Client: An arginine stands out among the alanines on one helix of my target, an HMA domain-containing protein from Burkholderiaceae. My binder is a nanobody, numbered sequentially along its chain.

Target: MEFQIPDMSCGGCANAITRAVTGLDPEAKLDVDVAVKIVKVASTLPPERVIEVIEAAGFHPSLKR

Starting nanobody: QVQLVESGGGLVQAGGSLRLSCAASGSTSRGNIMGWYRQAPGKQRELVAAILSSGFEGYADSVKGRFTISRDNAKNTVYLQMNSLKPGDTAVYYCNLMELSKEDVFDYWGQGTQVTVSS

The two are predicted to dock like this:
């Protein structure tokens, strides 16, 4: 699953998003691209739960098709 | 600063139940994940259960159906109800609070509470 996160602007953001998602699913794999504002997530979590945890970190993700 | 105080550990026979509690003091209104990790001798610390401030729960496969995490946001306290305990659940259980922000993630840990399950 893939998310667009327009308010991801710094290097620390990648760590914050990764820690937030792996805090719920420690086997999740993430590819965070701060330059294009896209996060790819490989996880058994439903997309809506991934959105909730990224929002809890203060970001505004949207699921890409 | 966040301080975590754990309680409820102990010795129990296989098939028994225990309830762990963890009270957090000094926490903010920021989004956070609270949870329980465990570490058996000679093993790495592993996630047992986590609960997002919204109430969404995550569980390790080894405890699904047996353990239930819950949280009281008003008291800033998380609970772990452990049922159908097995000797393999023996470990030191650590409460964790992960404070989330856009720039960083801060982990807070309790001192650990021993859970021992005898056969």
């Amino acid at each position: 699953m893939e998310f667009q996160i327009p308010d991801m602007s710094c290097g620390g953001c990648a760590n914050a998003i990764t820690r937030a998602v792996t805090g719920l699913d420690p086997e999740a794999k993430l590819d965070v691209d701060v330059a294009v504002k896209i996060v790819k997530v490989a996880s058994t979590l439903p997309p809506e739960r991934v959105i909730e945890v990224i929002e809890a970190a203060g970001f505004h993700p949207s699921l890409k098709r | 600063q966040v301080q975590l105080v754990e309680s409820g550990g102990g010795l129990v026979q296989a098939g028994g139940s225990l309830r762990l509690s963890c009270a957090a003091s000094g926490s903010t209104s920021r989004g956070n994940i609270m949870g329980w990790y465990r570490q058996a001798p000679g093993k790495q610390r592993e996630l047992v259960a986590a609960i997002l401030s919204s109430g969404f729960e995550g569980y390790a496969d080894s405890v699904k159906g047996r353990f239930t995490i819950s949280r009281d946001n008003a008291k800033n306290t998380v609970y772990l109800q452990m049922n159908s305990l097995k000797p393999g659940d023996t470990a030191v259980y650590y409460c964790n609070l992960m404070e989330l922000s856009k720039e960083d993630v801060f982990d807070y840990w309790g001192q650990g509470t021993q859970v021992t399950v005898s056969s």

Consultant: That is the target's R19, which the binder's CDR3 meets, while CDR2 lies near target L24 and E52. All structures and outcomes here come from computation, not measurement. Each mutant is compared with the parent sequence, meaning the best design so far.

Client: What does G58→T + D107→E do to the binder?

Consultant: Computed binding goes up sharply, making this the parent sequence. Binder G58 only grazes target L24, whereas threonine has a side chain to rest against it. Binder E107 keeps the salt bridge to target R19, and binder V105 gains a backbone hydrogen bond to that arginine. Either change could be responsible.

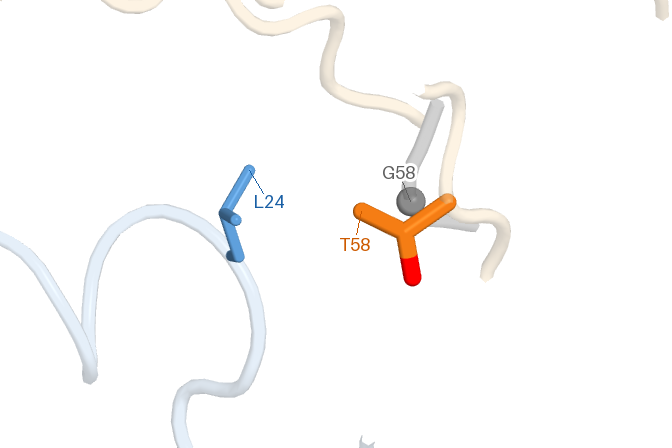
G58→T beside target L24, with the old side chain gray, the new one orange and target residues blue. Here and below, any dashes link polar atoms that lie close in one sampled model; a bond that most other predictions lack is treated as absent in the text.

Client: And F56→E + T58→S + M98→W?

Consultant: That is predicted to be very damaging, with no reliable bound structure. In the parent sequence, binder F56 lies against target L24, L45 and R49, and binder M98 against target R19 and G23. Glutamate probably suits that leucine patch poorly, though tryptophan's bulk or serine's missing methyl may also matter.

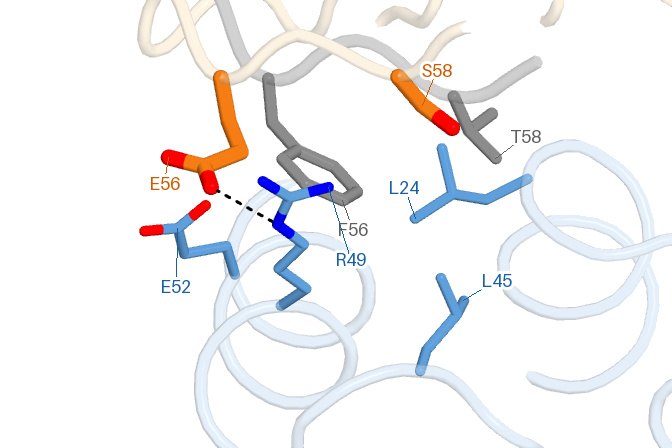
F56→E + T58→S with target L24, L45, R49 and E52.

Client: What about S54→N + F56→Y + E57→A?

Consultant: It is expected to help, and becomes the parent sequence. Binder N54 hydrogen-bonds to target E52 as serine does, and Y56 covers the same patch as phenylalanine. Binder position 57 has no stable contact either way, and T58 loses its packing against target L24. These contacts don't explain the gain.

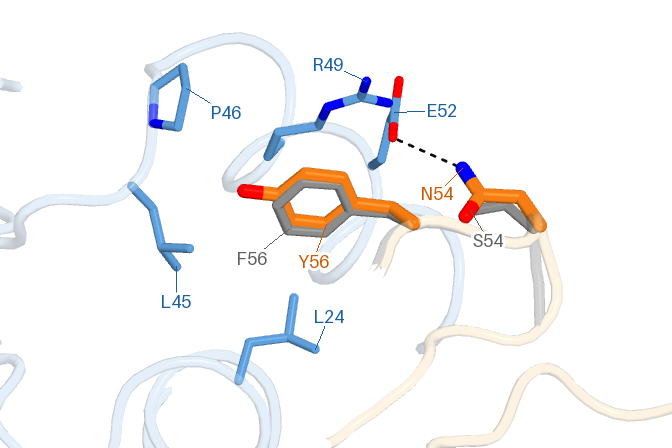
F56→Y + S54→N with target L24, L45, R49 and E52.

Client: In CDR3, how does K102→N + D104→H fare?

Consultant: Computed binding goes down steeply, leaving no dependable model of the complex. Binder K102 forms a salt bridge with target D7, lies along target G58 and F59, and hydrogen-bonds backbone to backbone with target A57. Binder D104 pairs with target R19. Removing both charges plausibly explains the loss.

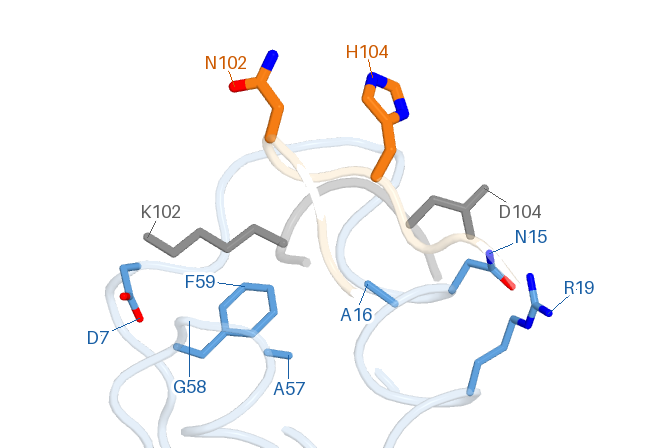
K102→N + D104→H laid onto the earlier pose, near target D7, R19 and F59.

Client: And K102→R + D104→H?

Consultant: This is expected to be a weaker binder, so the parent sequence stays. Arginine keeps lysine's contacts and adds hydrogen bonds to the backbone of target D7 and G58, but binder H104 loses the bridge to target R19. Only position 102 differs from the previous mutant, so the milder loss suggests a long, positive side chain suits it.

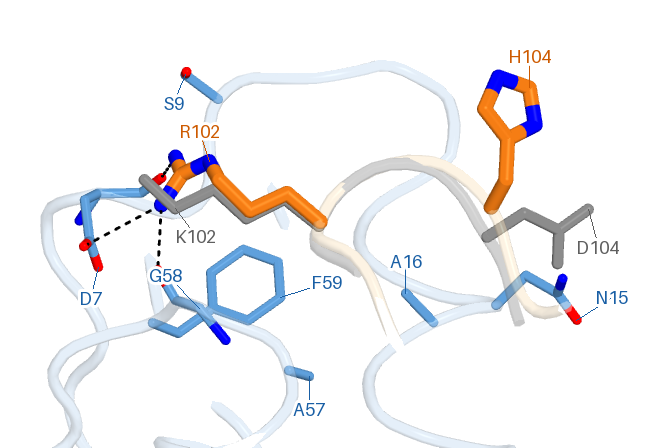
K102→R + D104→H with target D7, A57, G58 and F59.

Client: What happens with L100→I + E103→D?

Consultant: It is expected to hurt considerably. Binder L100 sits on target A20, A56 and A57; isoleucine leaves A56 and reaches A16 and R19. Binder position 103 loses its faint touch on target G12 and A16, and V105 its hydrogen bond to target R19. Isoleucine's earlier branching may fit this shallow surface badly, though it isn't tested alone.

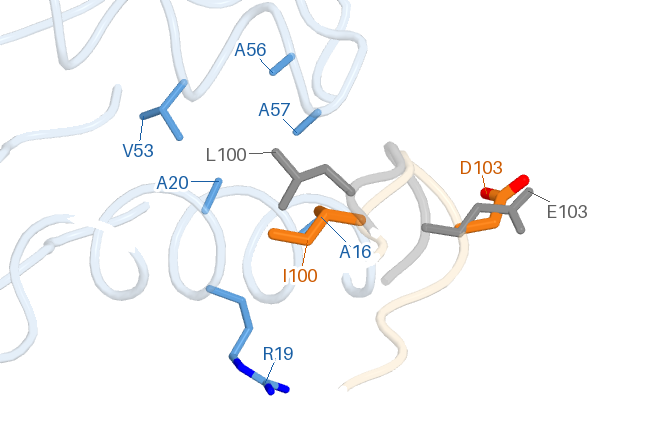
L100→I + E103→D with target A16, R19, A20, A56 and A57.

Client: What about T28→V + E99→N?

Consultant: The pair is predicted to be advantageous and joins the parent sequence. Neither binder position contacts the target steadily before or after, and binder I33 loses its contact with target V53. The contacts offer no explanation.

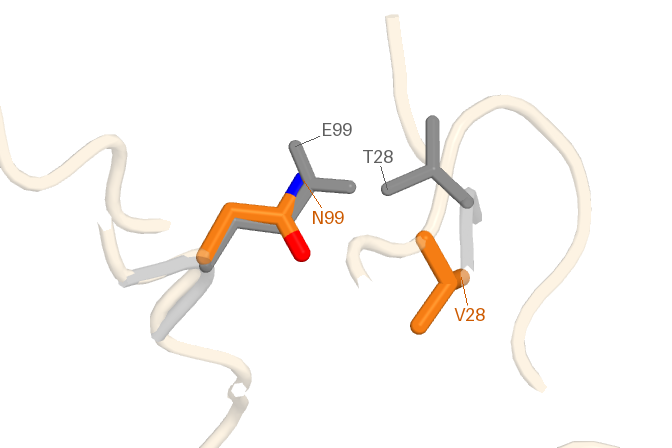
T28→V + E99→N, with no target residue close enough to draw.

Client: How about I33→V + N54→D + K102→Y?

Consultant: Expect a much weaker binder. The shorter binder V33 only brushes target G23 and L24. Binder D54 gains a salt bridge to target R49 but puts negative charge beside target E52, previously a hydrogen-bond partner. Binder Y102 hydrogen-bonds to target S9 and the D7 backbone, yet forfeits the salt bridge. Each could contribute.

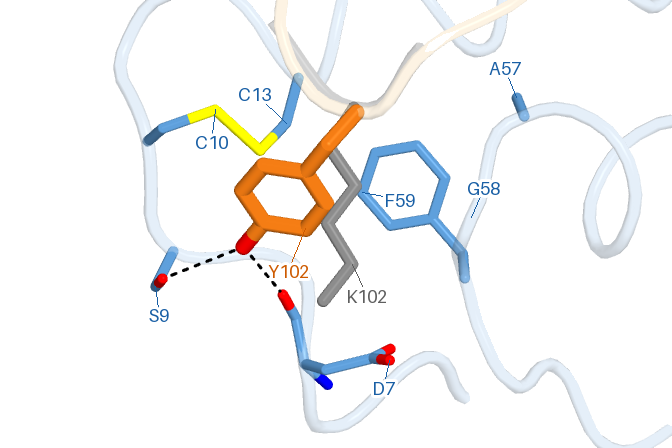
K102→Y with target D7, S9, C13 and F59.

Client: And A50→T + T58→W + K102→I?

Consultant: Computed binding goes down a long way. In the current parent sequence, binder T58 hydrogen-bonds to the backbone of target L24. Tryptophan rests on target P26 instead, while binder T50 picks up a bond to that backbone. Binder I102 retains the contacts with target A57, G58 and F59 but cannot pair with D7, suggesting that packing alone is insufficient there.

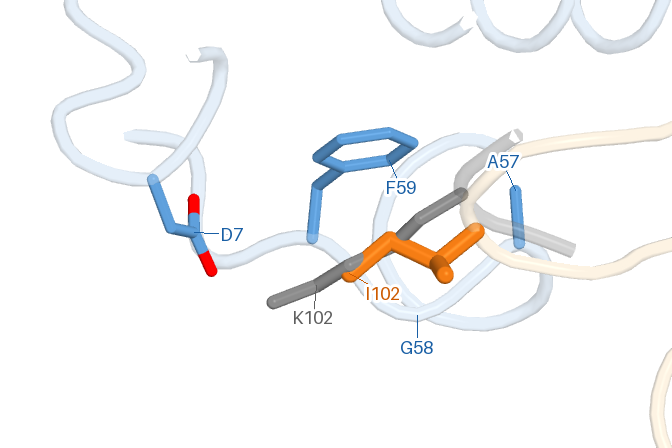
K102→I with target D7, A57, G58 and F59.

Client: What does G31→L + T58→V + K102→D do?

Consultant: It is predicted to be severely damaging, and no convincing complex emerges. Aspartate at binder 102 would presumably repel target D7. Valine also lacks the hydroxyl of binder T58, and leucine adds bulk where binder G31 skims target A56.

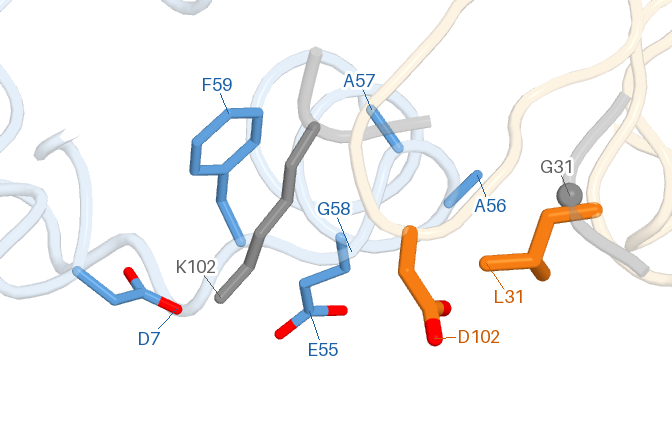
K102→D + G31→L laid onto the earlier pose, near target D7, A56 and F59.

Client: And G31→A + A50→E + Y56→A?

Consultant: These changes are expected to hurt badly, with the binding position left uncertain. Alanine strips away the binder ring covering target L24, L45 and R49. Glutamate at binder 50 would bring charge close to target G23 and L24, probably an unwelcoming spot.

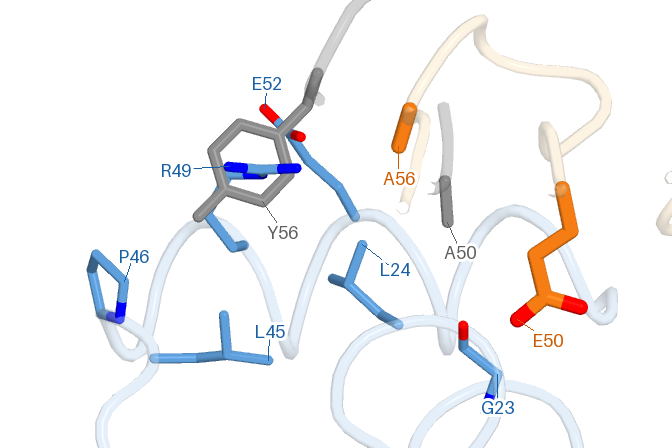
Y56→A + A50→E with target G23, L24, L45 and R49.

Client: How does L52→R + N54→H + Y56→E compare?

Consultant: Computed binding goes down heavily, without a trustworthy bound structure. Binder L52 nestles against target L24, E52 and V53, and N54 hydrogen-bonds to E52. Replacing both the leucine and the tyrosine with charged residues probably spoils the nonpolar packing.

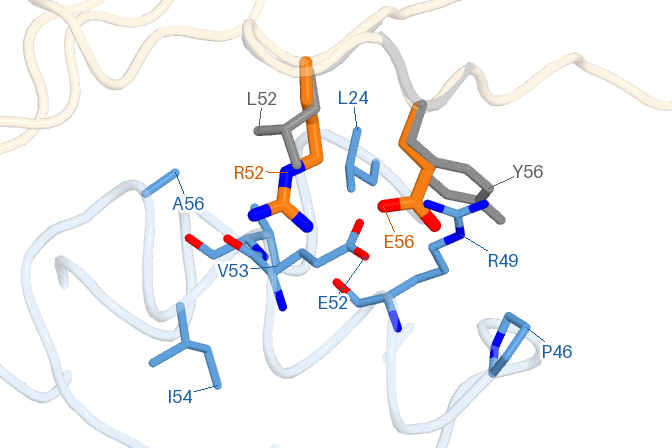
L52→R + Y56→E laid onto the earlier pose, near target L24, R49, E52 and V53.

Client: What about G31→M + Y56→E?

Consultant: This is expected to be a far weaker binder, with no settled placement on the target. Although target R49 is nearby, glutamate at binder 56 apparently cannot replace a ring against the leucines. Methionine could also crowd target A56.

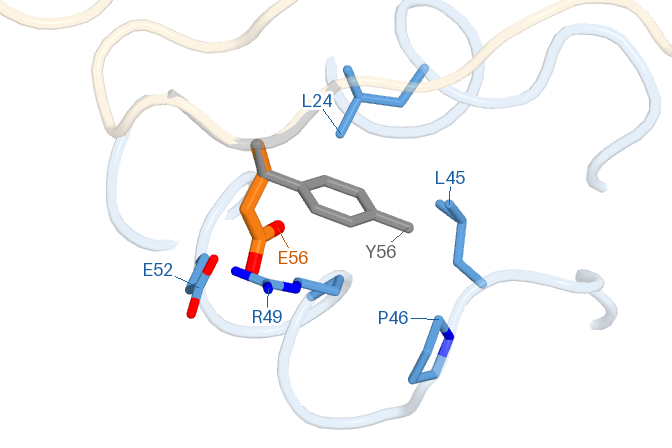
Y56→E laid onto the earlier pose, near target L24, L45 and R49.

Client: And G31→K + N54→Y?

Consultant: It is predicted to be highly damaging. Binder K31 makes fuller contact with target A56 than glycine does, but Y54 scarcely reaches target E52 and loses the hydrogen bond. That loss may be the cause, or the binder's CDR1 may need glycine's flexibility.

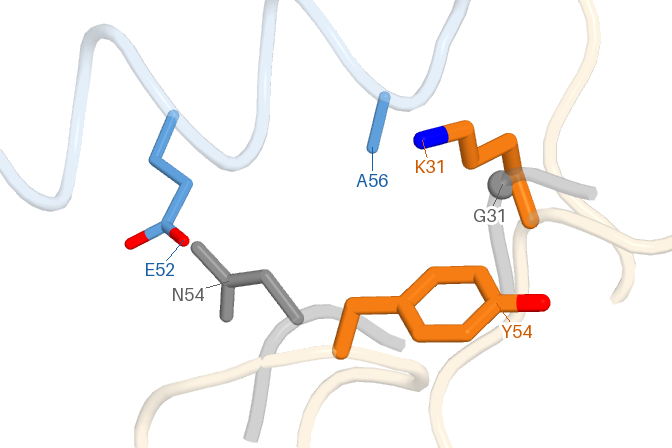
N54→Y + G31→K with target E52 and A56.

Client: What about Y56→F + N99→Q?

Consultant: Both together are predicted to be tolerated, with about the same result, so the parent sequence stays. Binder F56 meets target L24, L45 and R49 as tyrosine does, and position 99 still has no lasting contact. The ring seems to matter more than its hydroxyl.

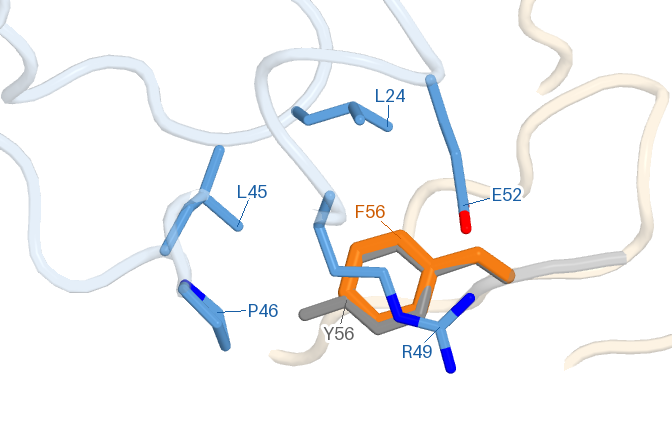
Y56→F with target L24, L45 and R49.

Client: And T58→V + L100→I + E107→L?

Consultant: They are expected to hurt greatly, and the complex cannot be modelled with confidence. Leucine cannot form binder E107's salt bridge to target R19, valine lacks T58's hydroxyl, and isoleucine reshapes the side chain facing the target's alanines. Their effects cannot be separated.

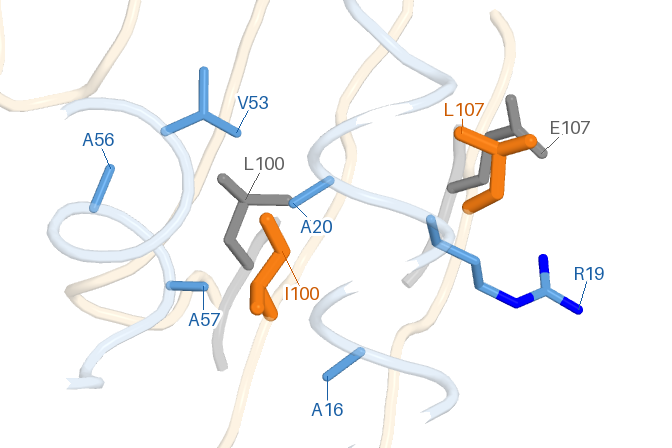
L100→I + E107→L with target R19, A20, A56 and A57.

Client: Which design comes out best overall?

Consultant: The one carrying T28→V + S54→N + F56→Y + E57→A + G58→T + E99→N + D107→E. Its modelled interface is confident, and its predicted binding is far better than the starting nanobody's.

Final nanobody: QVQLVESGGGLVQAGGSLRLSCAASGSVSRGNIMGWYRQAPGKQRELVAAILSNGYATYADSVKGRFTISRDNAKNTVYLQMNSLKPGDTAVYYCNLMNLSKEDVFEYWGQGTQVTVSS

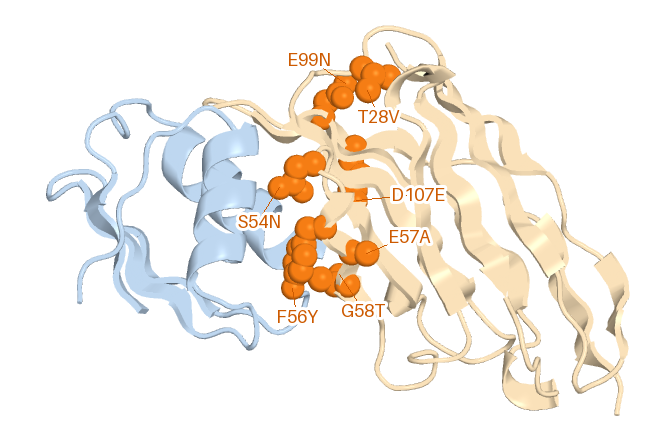
The final complex, target pale blue and binder pale orange, with side chains that differ from the start as orange spheres.

Client: So what does this target want from a binder?

Consultant: The predictions favor nonpolar packing flanked by matched charges, although changes made in groups leave individual roles as inferences. The packing comes from an aromatic ring at binder 56 over target L24, L45 and R49, binder I33 and L52 around target L24, and binder L100 on the target's alanines. The favored charges are lysine at binder 102 for target D7, and acidic residues at binder 104 and 107 for target R19. Binder 54 suits a small, neutral hydrogen-bond donor for target E52, and binder 58 a threonine for the backbone of target L24.

The predictions argue against glutamate or alanine at binder 56, removing the positive charge at 102, isoleucine at 100, and an acidic or aromatic residue at 54. Glycine remains the safer choice at binder 31, where every replacement appears in a mutant predicted to bind much more weakly.